The target was a bacterial tail assembly chaperone: MTGPVYLTIGGKERKLRYDINAAADMEELMGGKSLLYVLSNPMAAGFSAIRILLWGGLKQAEKGLTLQRVGLMMQEYMESGGSVESLAAKIGDAVRKSKIMGEETTEETVESGDLGNGQ

The starting design was a 92-residue minibinder: SSSSSSSSLELLVHFLLVQMTLVAKIFNPSLRYRIFKKSVRFIVRRSGGDDDEVERLVRQMLERLRKLGVISKEEMERYEEDLERIVEENRR

Predicted complex (target, then binder):
Amino acid sequence: MTGPVYLTIGGKERKLRYDINAAADMEELMGGKSLLYVLSNPMAAGFSAIRILLWGGLKQAEKGLTLQRVGLMMQEYMESGGSVESLAAKIGDAVRKSKIMGEETTEETVESGDLGNGQ
Amino acid sequence: SSSSSSSSLELLVHFLLVQMTLVAKIFNPSLRYRIFKKSVRFIVRRSGGDDDEVERLVRQMLERLRKLGVISKEEMERYEEDLERIVEENRR
């Protein structure tokens, strides 16, 4: 297991980590859509999705964390000069390290044939 | 290229920036490139024919991704090479 990703938000440095249970919880909150679907489709990465992703990554270490509290943390982060894309970069690092998206989406594999285009 | 119409297009491209930051960290180069193309097509179709503004804004976004270290200069150049073609293909 690789080391955790850390994010300074809400006044302290916090662990950001994903596991299968976090992925399932996030997908439930996203209306049952898979993380792959959400990440792959245009405009799916809005504030609602980023808040859910951030929540899912923080909740392992932050007892009782709610989406509302995460939203407040995000607001304070941005008011202090942070950017949504910097949050997205940290989330991405943590999701990649967790390997919850699988090797076929994270590693270059054989893409012989344009499988998605023909359908 | 005007001020008021381009505000909503700027917001769409900002969301694309956030999305691409996330997927570039997670997905392999082939998948992230396909997501880029799909997303530009989506934006072009919602732009009301303002193709030059879409190209301008997406180029700015790609520069931002490069400055953030999210994509390499080589990836940015590849995306830029294809951008005009992607925009043209989706006008029709």

The site was largely helical. Binder helix 1 lay along a nonpolar surface that included target I50, V84, A88, I91 and V95, bordered by the acidic E85 and D93. The binder loop after it met target L36, L39 and the stretch from E104 to E108. Helix 2 covered target S40, P42 and M43, while helix 3 reached target E85.

All structures and binding effects described here were computed, and none was measured. Each variant was made from, and compared with, the best design so far, called the baseline.

## Variant 1: positions 26 and 64

Applied to the starting binder, I26->E/R64->Y was predicted to be very detrimental to binding. I26 had rested against target G92, V95 and M101, and R64 had formed a salt bridge with target E85. The variant could not be placed reliably, so its contacts were unknown. A carboxylate on a nonpolar patch and a lost charge pair were both plausible costs.

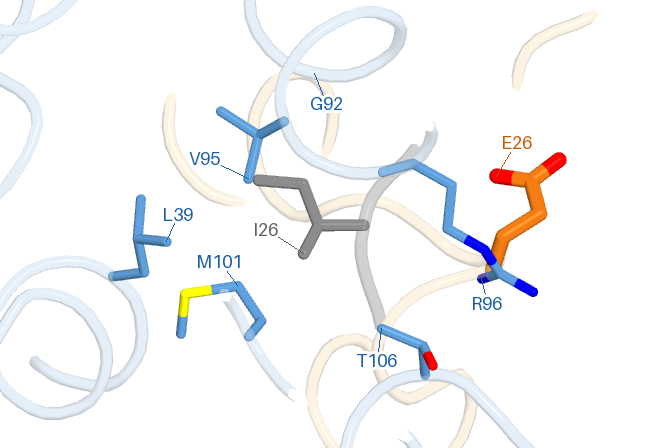
I26->E laid onto the earlier pose near target G92, V95 and M101, with the old side chain gray, the new one orange and target residues blue. Each close-up shows one of several predicted models, with close polar atoms joined by dashes; only those that persist from model to model count as bonds in the text.

## Variant 2: positions 25 and 42

The computed effect of K25->R/F42->M on binding was unfavorable. Arginine kept the salt bridge to target D93, and methionine still lay against target P42 and M43. Elsewhere, binder L68 lost contact with target E85, but the contacts offered no clear explanation for the decline.

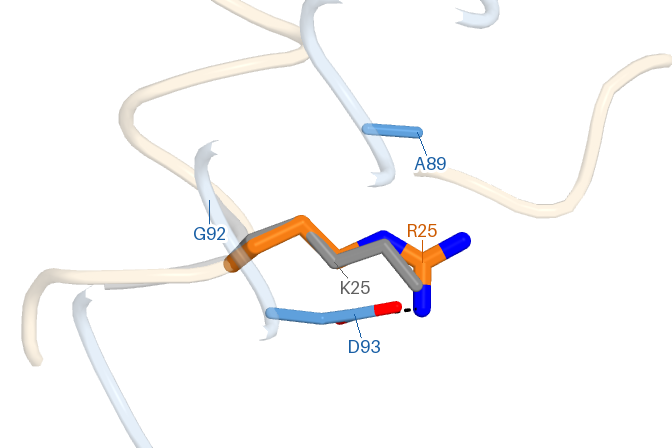
K25->R beside target A89, G92 and D93.

## Variant 3: positions 15 and 19

F15->A/Q19->A seemed to matter little for predicted binding. A15 still touched target M43, while position 19 exchanged hydrogen bonds to the backbone of target L39 and N41 for contact with P42. Binder L16 and S39 gained contact with target M43 as binder L12 lost it, so repacking may have offset the smaller side chains. The baseline was kept.

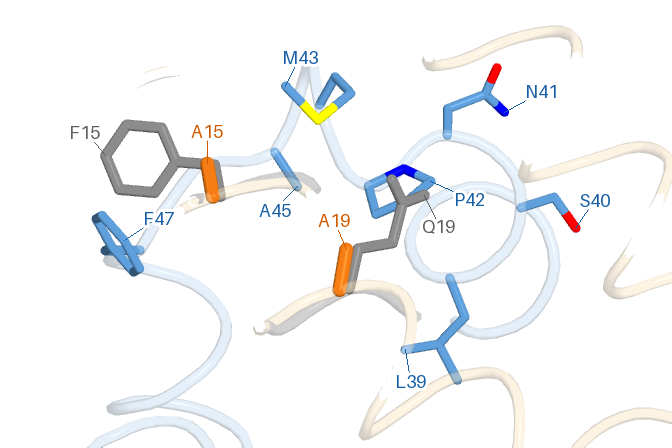
F15->A/Q19->A near target L39, N41, P42 and M43.

## Variant 4: positions 18 and 28

Taken as a pair, V18->T/N28->E appeared to disfavor binding in the model. Threonine retained valine's contacts with target I50 and V84 but brought a hydroxyl into nonpolar surroundings. N28 had hydrogen-bonded to the backbone of target E104 and T105, whereas glutamate found no lasting partner, perhaps repelled by that acidic stretch.

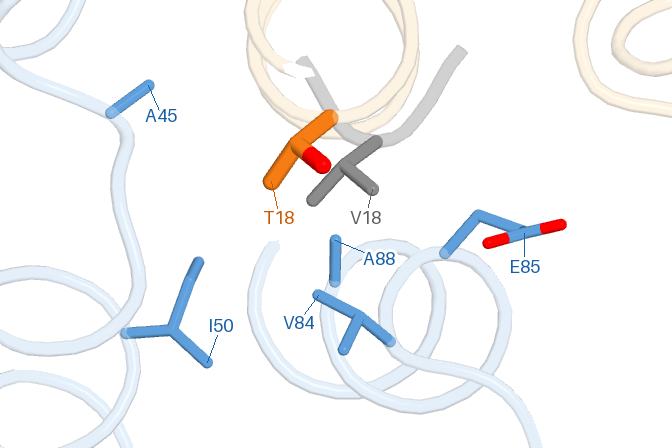
V18->T beside target I50 and V84.

## Variant 5: positions 25 and 30

K25->E/S30->K left the design a weaker predicted binder. Reversing the charge at 25 removed the salt bridge with target D93, and the glutamate lay against target R96 instead. Lysine at 30 lost serine's hydrogen bond to target E108 and made no stable contact, despite its complementary charge.

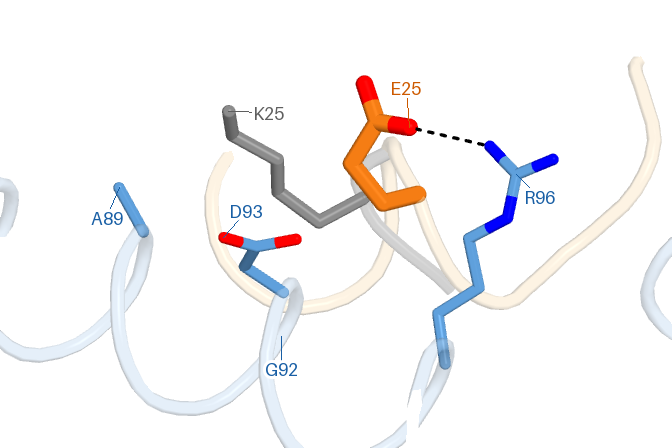
K25->E near target D93 and R96.

## Variant 6: positions 27 and 31

In this binder, F27->H/L31->N was predicted to be highly detrimental. F27 had contacted target L36, L39, M101 and T105. Histidine kept the T105 contact and hydrogen-bonded to target S40 and the L39 backbone, while N31 only grazed target T105, where leucine had packed. The new polar bonds apparently did not repay the lost hydrophobic burial.

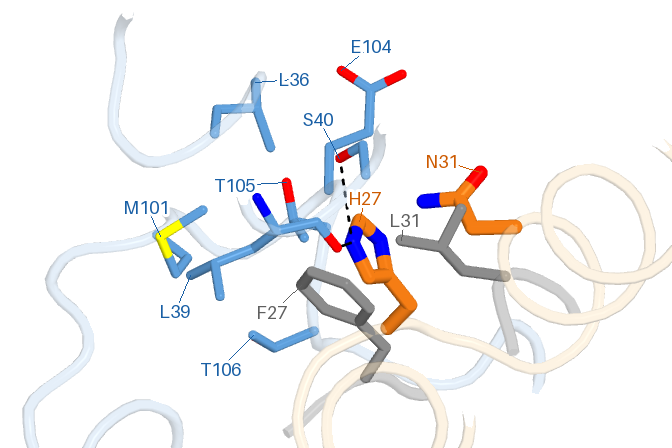
F27->H/L31->N among target L36, L39, S40 and T105.

## Variant 7: positions 21 and 35

The modelled effect of T21->I/I35->V on binding was favorable, and both changes entered the baseline. Isoleucine kept threonine's contacts with target A88 and A89 and extended to E85, while V35 touched target S40 as its predecessor had. Fuller nonpolar coverage of the small alanines was a likely source of the gain, although neither change was tested alone.

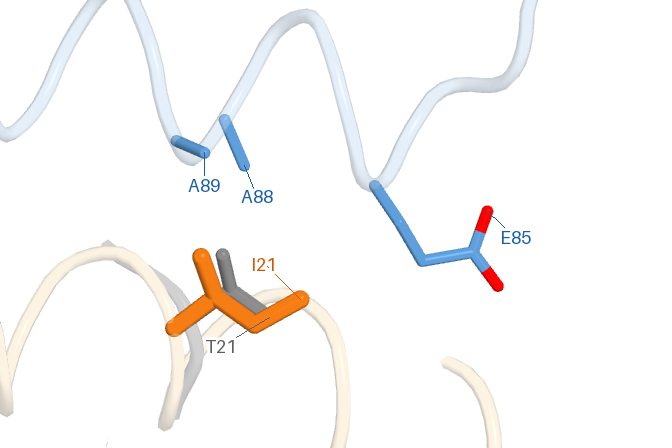
T21->I against target E85, A88 and A89.

## Variant 8: positions 27 and 30

F27->D/S30->R seemed to hurt predicted binding severely. Aspartate gave up the ring's contacts with target L36, L39 and T105 and only brushed R96. Arginine did not replace the hydrogen bond to target E108. Binder N28 also lost bonds to the target backbone, suggesting that the disturbance spread through the loop.

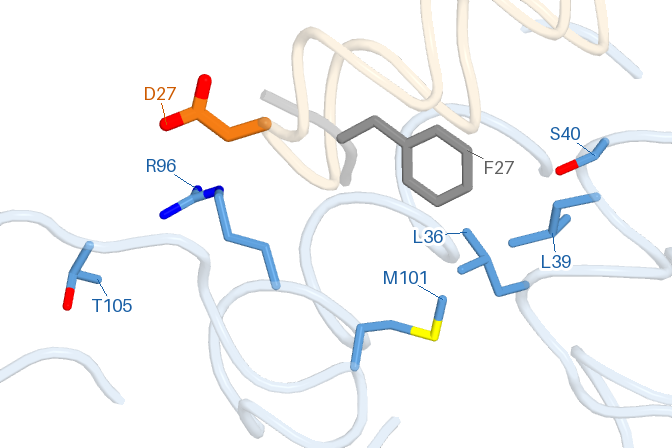
F27->D near target L36, L39, R96 and T105.

## Variant 9: positions 15 and 39

Taken together, F15->W/S39->H appeared to favor binding in the model, and both were carried forward. Phenylalanine had touched target M43, whereas the larger indole reached G46, F47 and V84. Histidine settled against target P42, which serine had scarcely reached. Binder L16 also gained contact with that proline, and Q19 bonded to the backbone of target V38. Either larger side chain may have helped by filling unused space.

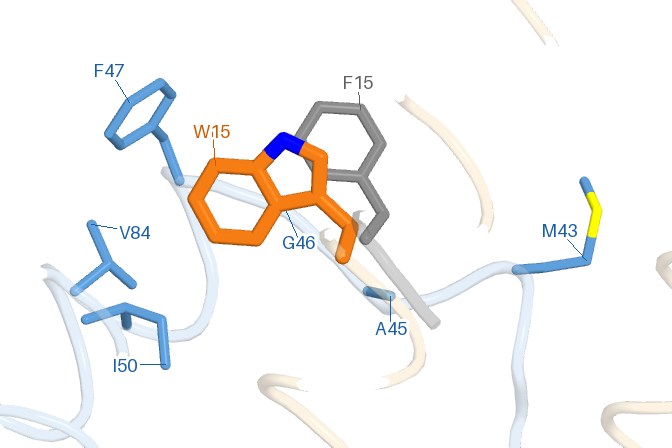
F15->W among target M43, G46, F47 and V84.

## Variant 10: positions 27 and 38

F27->M/K38->A left predicted binding about as good as before, and the baseline stood. Methionine held the contacts with target L36 and L39, though not those with S40 and T105. Alanine nearly gave up lysine's contact with target P42. Position 27 thus seemed to need hydrophobic bulk more than an aromatic ring.

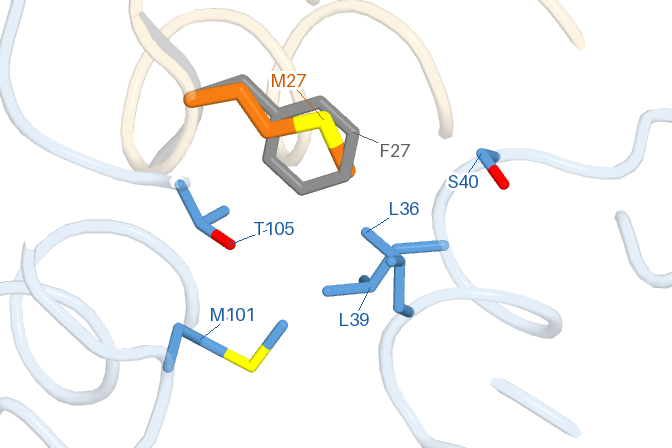
F27->M beside target L36, L39, S40 and T105.

## Variant 11: positions 25 and 26

Applied to the baseline, K25->L/I26->V was predicted to weaken binding greatly. Leucine could not pair with target D93 and touched only G92. The shorter valine kept target V95 and M101 but lost G92 and the backbone hydrogen bond to R96. Both changes plausibly loosened the end of helix 1.

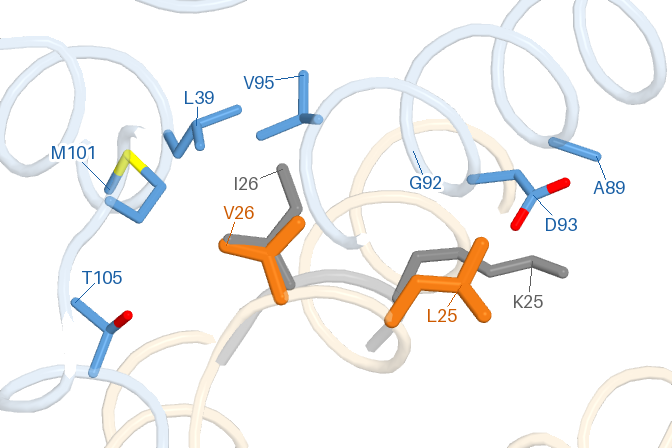
K25->L/I26->V near target G92, D93, V95 and M101.

## Variant 12: positions 18 and 42

The computed effect of V18->L/F42->D was strongly detrimental. Leucine lost target I50 and lay against V84 and E85, suggesting a poorer fit in the space valine had filled. Aspartate still touched target P42 but lost M43, and burying a charge on that nonpolar surface was probably costly.

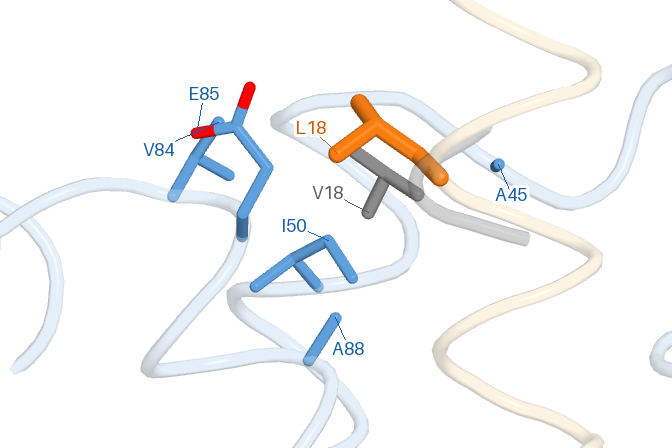
V18->L near target I50, V84 and E85.

## Variant 13: positions 21 and 25

I21->W/K25->H seemed, by prediction, to hurt binding badly. Tryptophan kept target E85 and A89 but lost A88, perhaps being too bulky to sit closely. Histidine, usually uncharged, gained a backbone hydrogen bond to target R96 but made no salt bridge with D93. Binder I26 lost its own bond to that arginine.

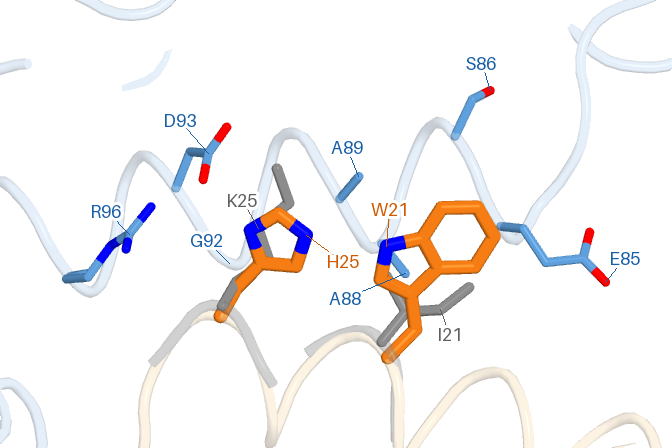
I21->W/K25->H along target E85, A88, D93 and R96.

## Variant 14: positions 28 and 30

As a pair, N28->P/S30->K appeared to disfavor modelled binding. In the baseline, N28 bonded to the backbone of target E104, T105 and E107, and S30 to target E108. Neither replacement held a steady contact. Proline, with no side-chain amide or backbone NH, was poorly equipped to rebuild that network.

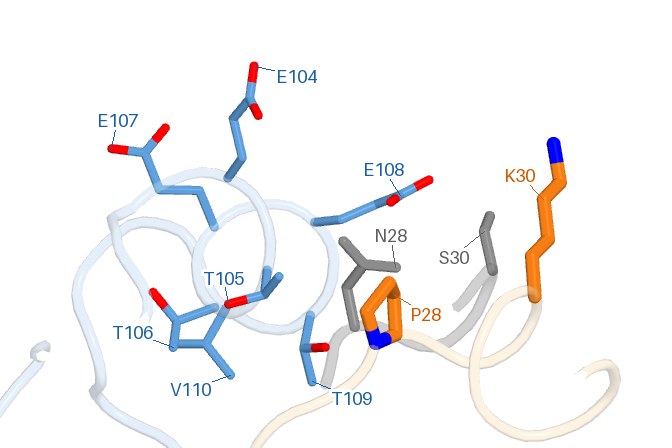
N28->P/S30->K beside target E104, T105, E107 and E108.

## Variant 15: positions 28 and 31

N28->P/L31->R left a binder expected to be weaker. Proline again removed the hydrogen bonds made by N28. Arginine lost leucine's contact with target T105 and only skimmed L36. The proline shared with the previous variant suggested a common cause, though it was never tried alone.

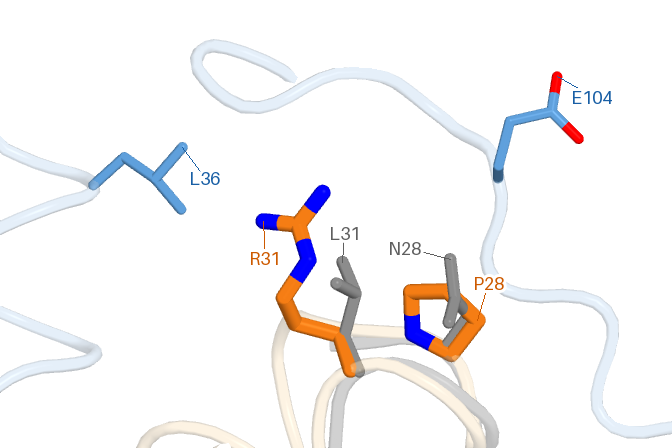
N28->P/L31->R near target L36 and E104, with the old binder laid onto the new pose.

## Variant 16: positions 21 and 30

In this binder, I21->G/S30->Y was predicted to be very harmful to binding. Glycine hardly reached target A88 and A89, which isoleucine had covered, and its flexibility may also have destabilized helix 1. Tyrosine lost the bond to target E108, probably because its hydroxyl lay much farther out than serine's.

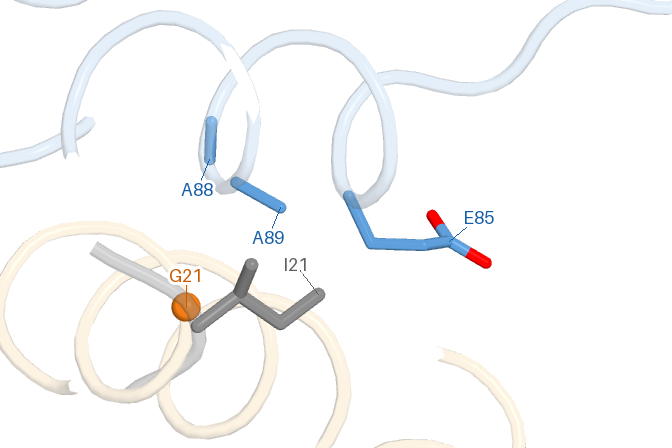
I21->G opposite target E85, A88 and A89.

## Variant 17: positions 22 and 27

The predicted effect of L22->I/F27->M was roughly neutral, and neither change was retained. Isoleucine kept target L39 and A88 while losing I91, and methionine again covered target L36 and L39. Both positions seemed to tolerate a different hydrophobic shape.

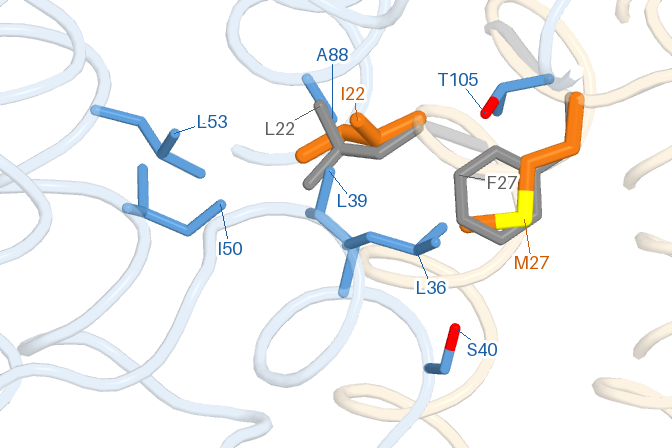
L22->I/F27->M near target L36, L39 and A88.

## Variant 18: positions 15 and 19

Taken together, W15->H/Q19->S appeared to disfavor computed binding. Histidine gave up the indole's packing against target G46, F47 and V84, keeping only glancing contacts. Serine lost glutamine's bonds to the backbone of target V38 and N41. Because alanines at both positions had been tolerated before tryptophan arrived, losing the indole may have been the larger cost, although the baseline had since changed.

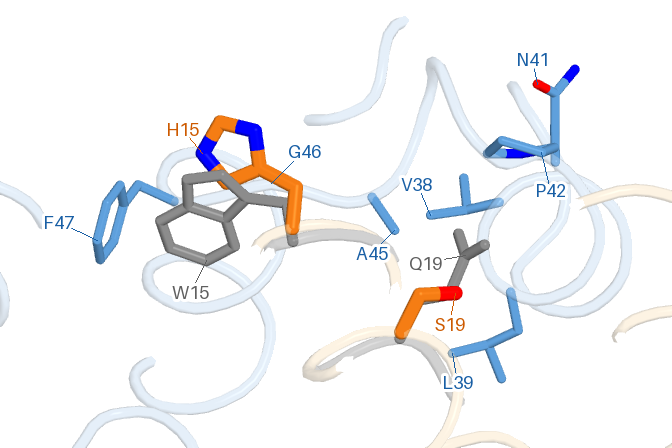
W15->H/Q19->S near target V38, N41, G46 and F47.

## The resulting design

The best design was variant 9, which carried F15->W/T21->I/I35->V/S39->H and was predicted to bind far better than the start, with a confidently modelled interface.

Its sequence was: SSSSSSSSLELLVHWLLVQMILVAKIFNPSLRYRVFKKHVRFIVRRSGGDDDEVERLVRQMLERLRKLGVISKEEMERYEEDLERIVEENRR

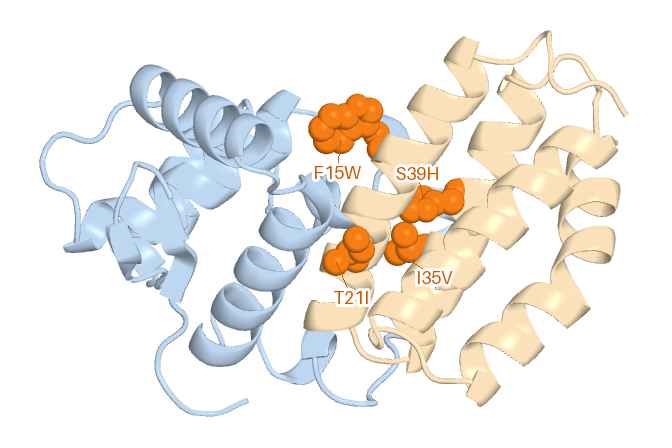
The final complex, with the target pale blue, the binder pale orange and the side chains that differ from the start as orange spheres.

## What the target favored

The predictions favored a hydrophobic face on helix 1, sized to the surface beneath it: tryptophan at 15 against target G46, F47 and V84, valine at 18 against target I50, isoleucine at 21 over target A88 and A89, leucine or isoleucine at 22, and isoleucine at 26 against target V95 and M101. Phenylalanine or methionine at 27 covered target L36 and L39. On helix 2, the best design placed V35 against target S40, and H39 and F42 against target P42.

The favored polar partners were lysine at 25 for target D93, asparagine at 28 for the target backbone around T105, and serine at 30 for target E108. Binder Q19 also bonded to the target backbone, but seemed dispensable in the starting design.

Since all changes came in pairs, each single-position preference remained an inference. Within that limit, the predictions argued against acidic residues at 26, 27 or 42, histidine at 27, glycine or tryptophan at 21, and polar replacements for L31. They also argued against replacing K25, N28 or S30, even with a residue whose charge complemented the target.